# Reviewing a minibinder against an Agrococcus jejuensis acetyltransferase

The starting design was a helical, 91-residue minibinder modelled against a GCN5-related N-acetyltransferase from Agrococcus jejuensis. All structures and binding effects described here were computed, and none has been tested by experiment.

Target sequence: MRSHPSPPDGTTDAADSRQPLVSRRAPPYPGCMSESPEVEIVDAAEQGRFELRVGGELVSFVDYADHDGRRAFPHTQTYPEFGGRGYGTQVVRAALDEAVAAGRSVVPSCPFVRAVVQQHPAEYGALVA

Starting binder: SREFMKQFFKENPNPDPGIVGDLLYGEIVKYGFTLEDVEKNPKLKKLYEKYMKLVKELAKDSKNKEKLKEKIIDVFDEFEKALEELKKALQ

Co-folded model of the target and the binder:
Amino acid sequence: MRSHPSPPDGTTDAADSRQPLVSRRAPPYPGCMSESPEVEIVDAAEQGRFELRVGGELVSFVDYADHDGRRAFPHTQTYPEFGGRGYGTQVVRAALDEAVAAGRSVVPSCPFVRAVVQQHPAEYGALVA
Amino acid sequence: SREFMKQFFKENPNPDPGIVGDLLYGEIVKYGFTLEDVEKNPKLKKLYEKYMKLVKELAKDSKNKEKLKEKIIDVFDEFEKALEELKKALQ
Repeated sequence: MRSHPSPPDGTTDAADSRQPLVSRRAPPYPGCMSESPEVEIVDAAEQGRFELRVGGELVSFVDYADHDGRRAFPHTQTYPEFGGRGYGTQVVRAALDEAVAAGRSVVPSCPFVRAVVQQHPAEYGALVA
Repeated sequence: SREFMKQFFKENPNPDPGIVGDLLYGEIVKYGFTLEDVEKNPKLKKLYEKYMKLVKELAKDSKNKEKLKEKIIDVFDEFEKALEELKKALQ
């Protein structure tokens, strides 16, 4: 008669045309005096990039292209007014975390993606072999 | 370190200013700290703000780019040293 209880919080995936990989509040940063806005990261497959949005607004992204069974990341952008708040690092790490979970080989064409791998070699170094 | 930033600028001579800003965030996380830790430490906060001002200048001024990059590298290195000092002081 009854099928199953509602899932606990933090497990609910909203029925969205884009399935967010991460949804949380932005970490505070120096000079920030108000509560942090919502951050969502999605795999925007139609655009071939991972996108990070803050309060619905596109803030940072990392492009990807699949070639010869490898995923290349040729370009990363964080819009200048949002720099230094970790958004570029976060969207790149979300893309690299997905590559780990999917067992992908990665080509870090973008120098920023290379920098993130270098900053976290234990987590991502095997992707680039 | 200085070598990390020199390599980044060598590979990316005309970088997106937002990602230059995010490189400093990457160092904070690498050392196990948060932006809140930076806000609470006056030396780190001052260096963070100095770095971000230089990055904004880089976005605007193509004539002085190489000089600005050197200043950015210097502040990055100073920030990293301050992170090391804080990490040692806590352990």

The binder's first helix laid Phe4 and Phe8 against the target helices bearing Pro111, Phe112, Ala115 and Gln119. Its second helix ran from the target strand at Thr76–Thr78 to the Gly84–Thr89 segment, where a loop enters a helix. Its third and fourth helices reached the target's Pro30 region and Gly84.

## 1. F8L and E11W

In complex with the target, the F8L and E11W variant was predicted to bind less favorably than the starting design. In the binder's first helix, Phe8 had covered target Pro111 and Phe112, while Glu11 had formed a salt bridge with target Arg114. The smaller Leu8 made no lasting contact, and neutral Trp11 only grazed Arg114. Either loss could explain the decline, and both mutations were dropped.

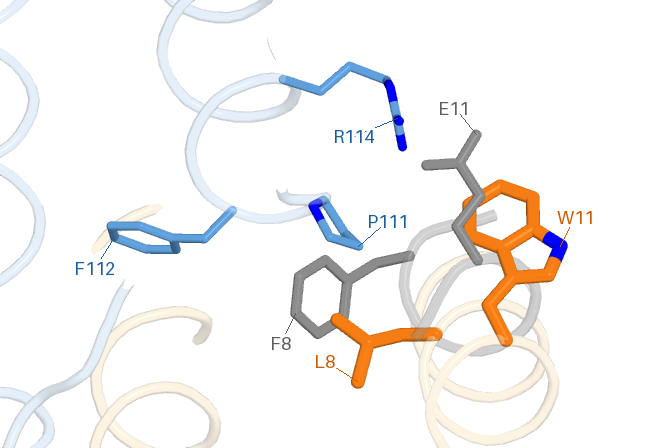
F8L and E11W beside target Pro111, Phe112 and Arg114, with old side chains gray, new ones orange and target residues blue. The close-ups each come from a single predicted structure, whose polar contacts are dashed; only those that persist from model to model count as bonds in the text.

## 2. Y48P

Y48P was predicted to reduce affinity. Tyr48, in the binder's fourth helix, had rested against target Pro30 and hydrogen-bonded to the backbone of target Gly84. Proline kept neither contact, probably because it is short and has no hydrogen-bond donor, and it may also have strained the helix. Tyrosine stayed.

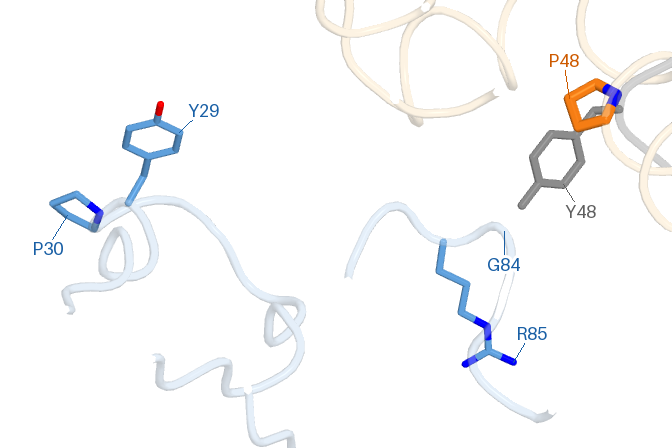
Y48P near target Pro30, Gly84 and Arg85.

## 3. G21S and D22Y

For G21S with D22Y, the computed call was far worse. The variant could not be placed reliably on the target and was discarded. In the binder's second helix, Gly21 had only brushed the target, but Asp22 had hydrogen-bonded to the backbone of target Gly84, Arg85, Gly86 and Gly88. A bulky, neutral tyrosine plausibly could not replace that carboxylate, although the serine's effect was not separated.

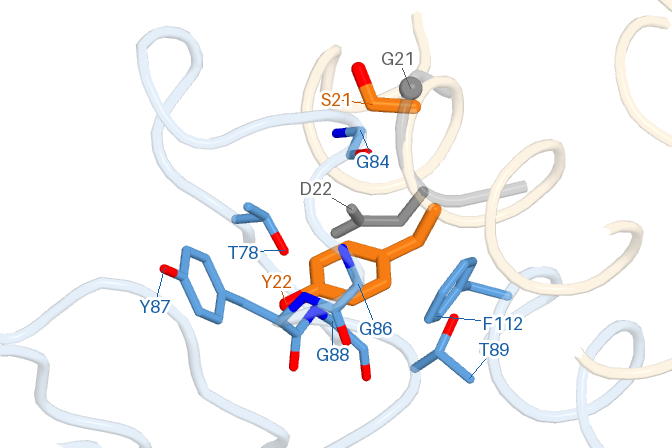
G21S and D22Y, laid onto the earlier design's pose, near target Thr78, Gly86, Gly88 and Phe112.

## 4. Y25F and Y48Q

With Y25F and Y48Q, the modelled interaction suffered greatly. Phe25, in the binder's second helix, kept tyrosine's contacts with target Gly86 and Thr89 and added Arg85. Binder Gln48 lost target Pro30 and the hydrogen bond to Gly84. That made position 48 the more visible suspect, but removing the Tyr25 hydroxyl could also have mattered. Neither mutation was kept.

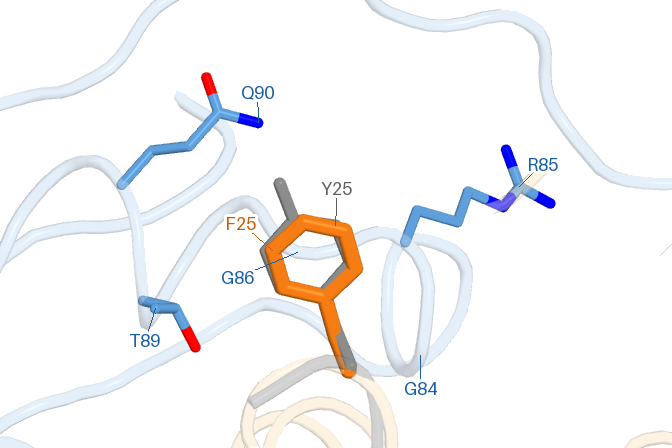
Y25F beside target Arg85, Gly86 and Thr89.

## 5. I19D

The I19D variant was predicted to bind more favorably than the starting design. Ile19, in the binder's second helix, had lain against target Thr76, Gln77, Thr78 and Phe112. Aspartate retained the Phe112 contact and hydrogen-bonded to Thr76, suggesting that this polar strand suited a polar partner. Binder Asp22 also traded its bond to target Thr78 for backbone bonds to Tyr87 and Thr89. This became the best design so far.

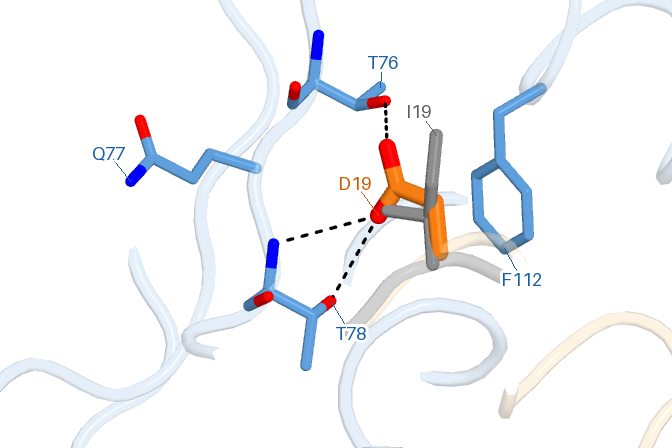
I19D beside target Thr76, Gln77, Thr78 and Phe112.

## 6. E36F and A59V

E36F with A59V was affinity-neutral in the model. In the binder's third helix, Phe36 lost glutamate's contact with target Pro28, while Val59 in the fourth came just within reach of target Pro80. Both positions appeared peripheral, and the I19D design stood.

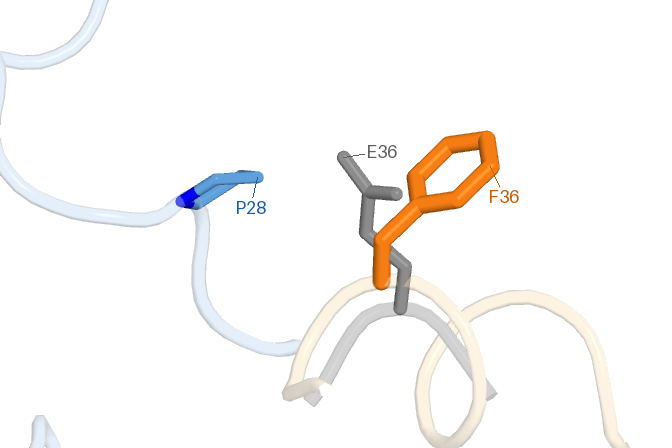
E36F near target Pro28.

## 7. P17D and A59G

The prediction for P17D with A59G was essentially no difference. At the start of the binder's second helix, Asp17 met target Pro80 as proline had. Neither alanine nor glycine at binder position 59 held a target contact. The pair was not adopted.

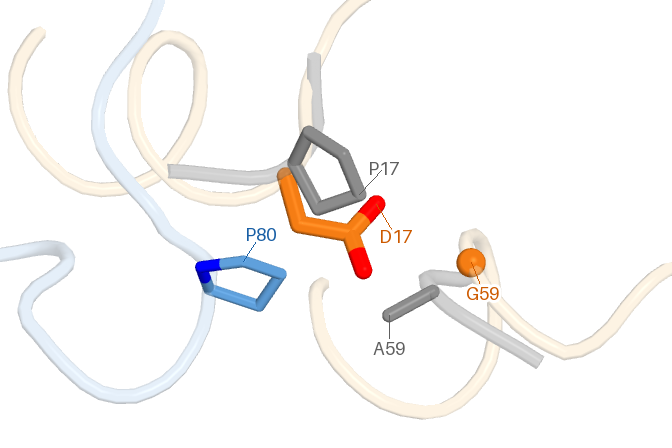
P17D and A59G, with target Pro80.

## 8. D16N and Y48R

The predicted interaction benefited from D16N and Y48R. In the loop before the binder's second helix, Asn16 turned aspartate's simple contact with target Gln77 into a hydrogen bond. Binder Arg48 gave up target Pro30 but preserved the backbone bond to Gly84. Arginine, like tyrosine, offers a donor on a long side chain, which may explain why both made a bond that proline and glutamine missed. The credit could not be divided, and both mutations joined I19D in the best design so far.

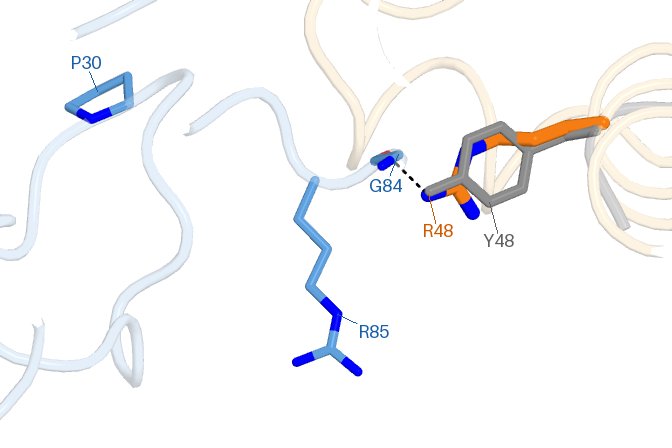
Y48R near target Pro30, Gly84 and Arg85.

## 9. Y25Q

The Y25Q variant was predicted to bind far less favorably than the best design so far. Binder Tyr25 had spanned target Arg85, Gly86 and Thr89, but glutamine no longer reached Thr89. Binder Asp22 also lost a hydrogen bond to that threonine, and binder Leu35 lost target Arg85. This single mutation suggested that the broad ring both covered the loop and steadied neighboring contacts. Tyrosine was retained.

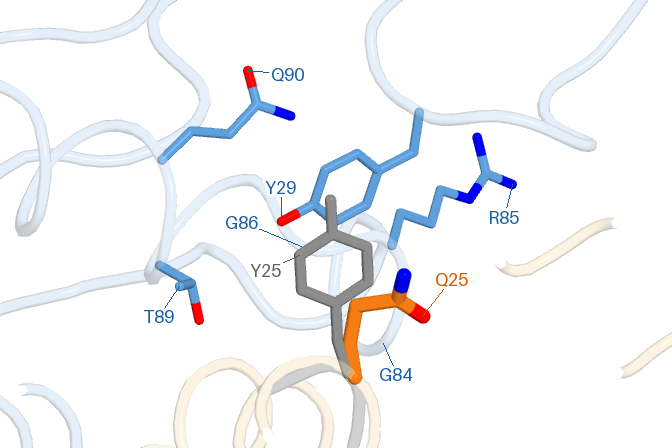
Y25Q beside target Arg85, Gly86 and Thr89.

## 10. F4Q and D22S

F4Q with D22S was predicted to reduce affinity sharply, and the model found no dependable arrangement of the complex. Binder Phe4 had contacted target Ala115, Gln118 and Gln119, while binder Asp22 had bonded along the target backbone from Gly84 to Gly88. Removing both an aromatic surface and a carboxylate probably weakened two separate anchors. The pair was set aside.

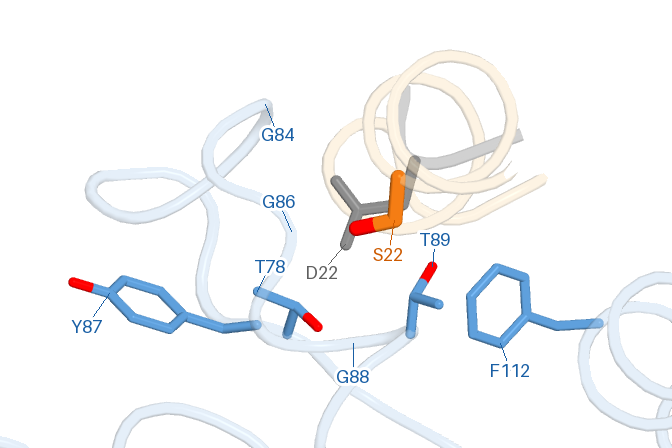
D22S near target Thr78, Gly86, Gly88 and Phe112.

## 11. N12D and D22E

For N12D with D22E, the computed call was better. Asp12, in the loop after the binder's first helix, touched target Pro111 as asparagine had. Binder Glu22 extended aspartate's backbone bonds to include target Thr89, and also contacted Thr78 and Gly88 more closely. Backbone NH groups at the start of a helix suit a negative charge, and the extra methylene may have seated the carboxylate better. D22E was not tested alone, and both mutations were carried forward.

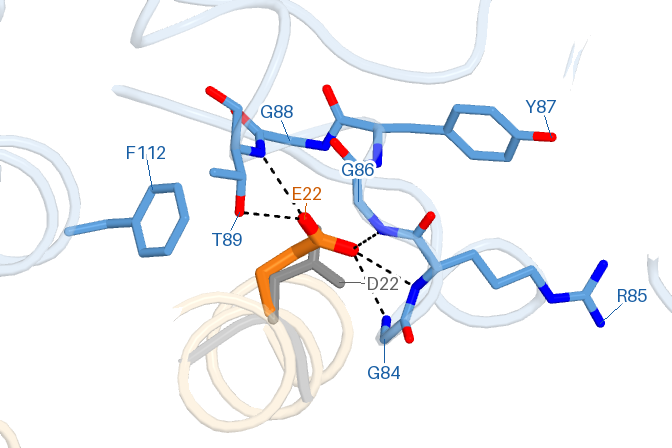
D22E beside target Gly84 through Thr89 and Phe112.

## 12. G21K

The modelled interaction was essentially unaffected by G21K. Binder Gly21 had just skimmed target Gly84, whereas lysine hydrogen-bonded to the backbone of target Pro80 and lay against Gly83. The contacts did not explain the lack of benefit, and glycine stayed.

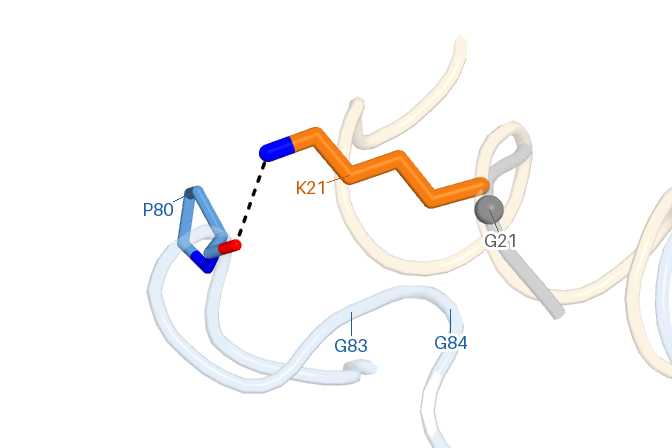
G21K near target Pro80, Gly83 and Gly84.

## 13. K30R and A82G

The K30R and A82G variant was predicted to bind about as favorably as the best design so far. Arg30, in the binder's second helix, met target Gln119 more fully than lysine had. Position 82, in its fifth helix, held no target contact before or after. Neither mutation was adopted.

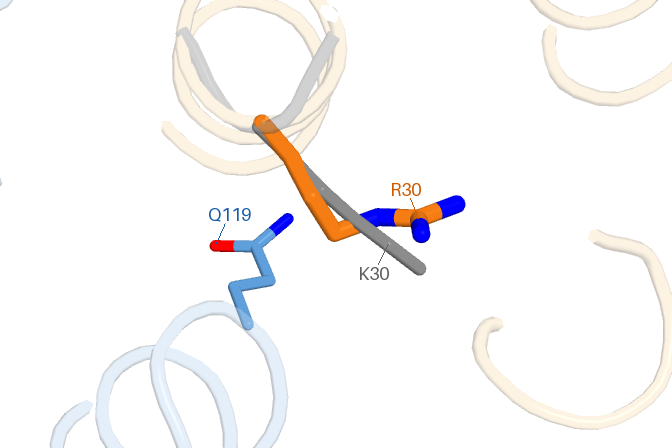
K30R beside target Gln119.

## 14. G26Q and L35F

G26Q with L35F strongly reduced the computed affinity. Gln26 added bulk to the binder's second helix against target Val116 and Gln119, while Phe35 in the third lost leucine's contact with target Arg85. Binder Leu23 lost its backbone bond to target Gln119, and binder Arg48 sat near the like-charged target Arg85. The larger residues may have shifted the fit, and both were dropped.

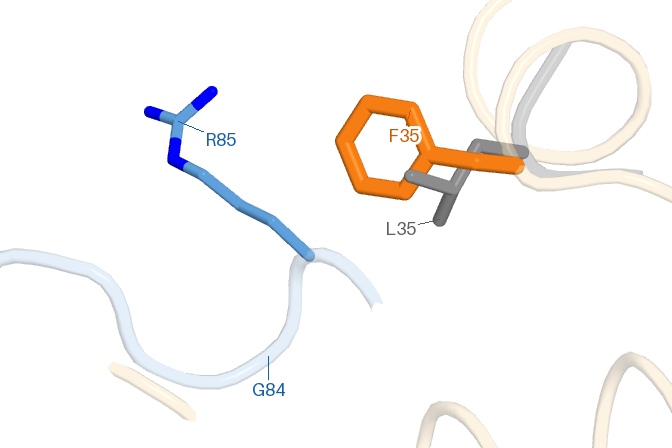
L35F near target Gly84 and Arg85.

## 15. D12E and E22N

The prediction for D12E with E22N was far worse. Binder Glu12 kept the contact with target Pro111. Binder Asn22 still bonded to the target backbone at Gly84–Gly86, but lost glutamate's bonds to the backbone of Tyr87, Gly88 and Thr89. The shorter, uncharged amide was the likelier cause, though it was not isolated. The pair was discarded.

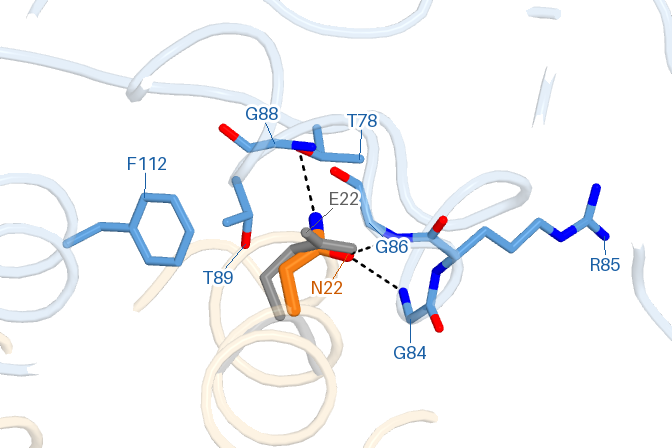
E22N beside target Thr78, Gly84, Arg85, Gly86, Gly88 and Thr89.

## 16. L23F and Y25E

With L23F and Y25E, the predicted interaction suffered badly. Phe23, in the binder's second helix, kept target Phe112 and added Ala115, but lost leucine's backbone bond to Gln119. Binder Phe8 also lost target Phe112. Binder Glu25 retained only Gly86 of tyrosine's target partners. Crowding at position 23 and loss of the ring at 25 could both have contributed, and neither mutation was kept.

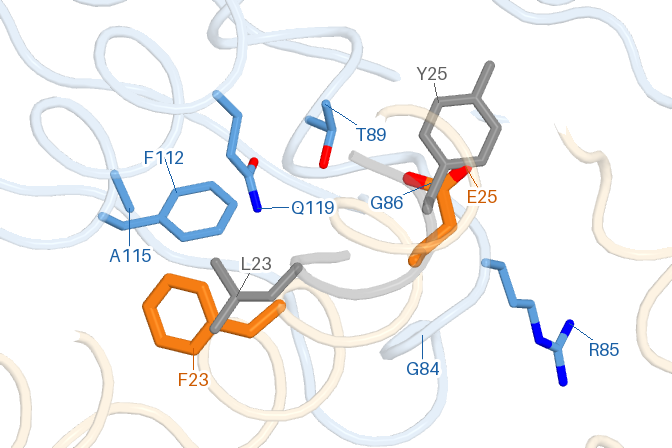
L23F and Y25E near target Arg85, Gly86, Thr89, Phe112, Ala115 and Gln119.

## 17. L23M

From the modelled complex, L23M was expected to bind about as favorably as the best design so far. Binder Met23 preserved leucine's contact with target Phe112 and its backbone bond to Gln119, and also reached Ala115. A flexible hydrophobic chain apparently fitted without adding much, so leucine stayed.

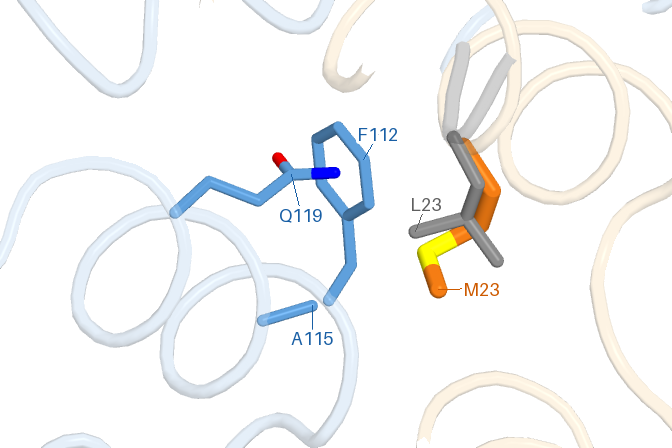
L23M beside target Phe112, Ala115 and Gln119.

## 18. E22Q and Y25R

E22Q with Y25R was predicted to lower affinity severely, and no trustworthy bound structure emerged. Binder Gln22 removed the charge facing the target's Gly84–Thr89 backbone, while binder Arg25 replaced the ring beside target Arg85 with a like charge. Either could have upset the interface, and both were rejected.

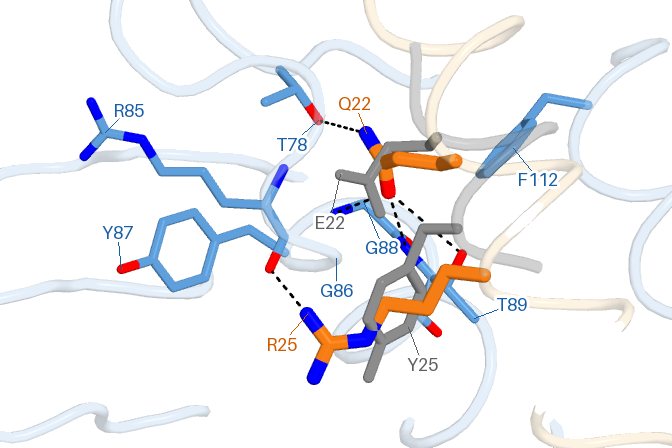
E22Q and Y25R near target Arg85, Gly86, Gly88, Thr89 and Phe112.

## What the predictions favor

The best design came from trial 11 and carried N12D, D16N, I19D, D22E and Y48R. It had a confidently modelled interface and was predicted to bind far better than the start.

Final binder: SREFMKQFFKEDPNPNPGDVGELLYGEIVKYGFTLEDVEKNPKLKKLREKYMKLVKELAKDSKNKEKLKEKIIDVFDEFEKALEELKKALQ

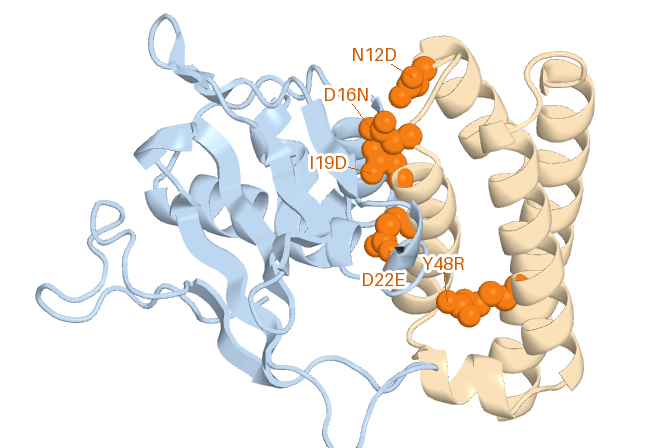
The final complex, with the target pale blue, the binder pale orange and side chains differing from the start as orange spheres.

The predictions favor a carboxylate at binder position 22, probably best as glutamate, facing the target's Gly84–Thr89 backbone, with Tyr25 covering the same segment. They also favor Asp19 against the target's Thr76 strand, the one gain traced to a single mutation. Asn16 and Arg48, favored as a pair, supply hydrogen bonds to target Gln77 and Gly84. Along the target's Pro111–Gln119 surface, the preferred binder keeps aromatic Phe4 and Phe8, leucine or methionine at 23, and Glu11 opposite target Arg114.

The models argue against replacing Tyr25 with a flexible polar residue or putting proline at 48. On the evidence of paired mutations only, they also discourage neutral residues at 22 and added bulk at 26 and 35. Extra contacts from binder positions 21 and 30 brought no predicted gain.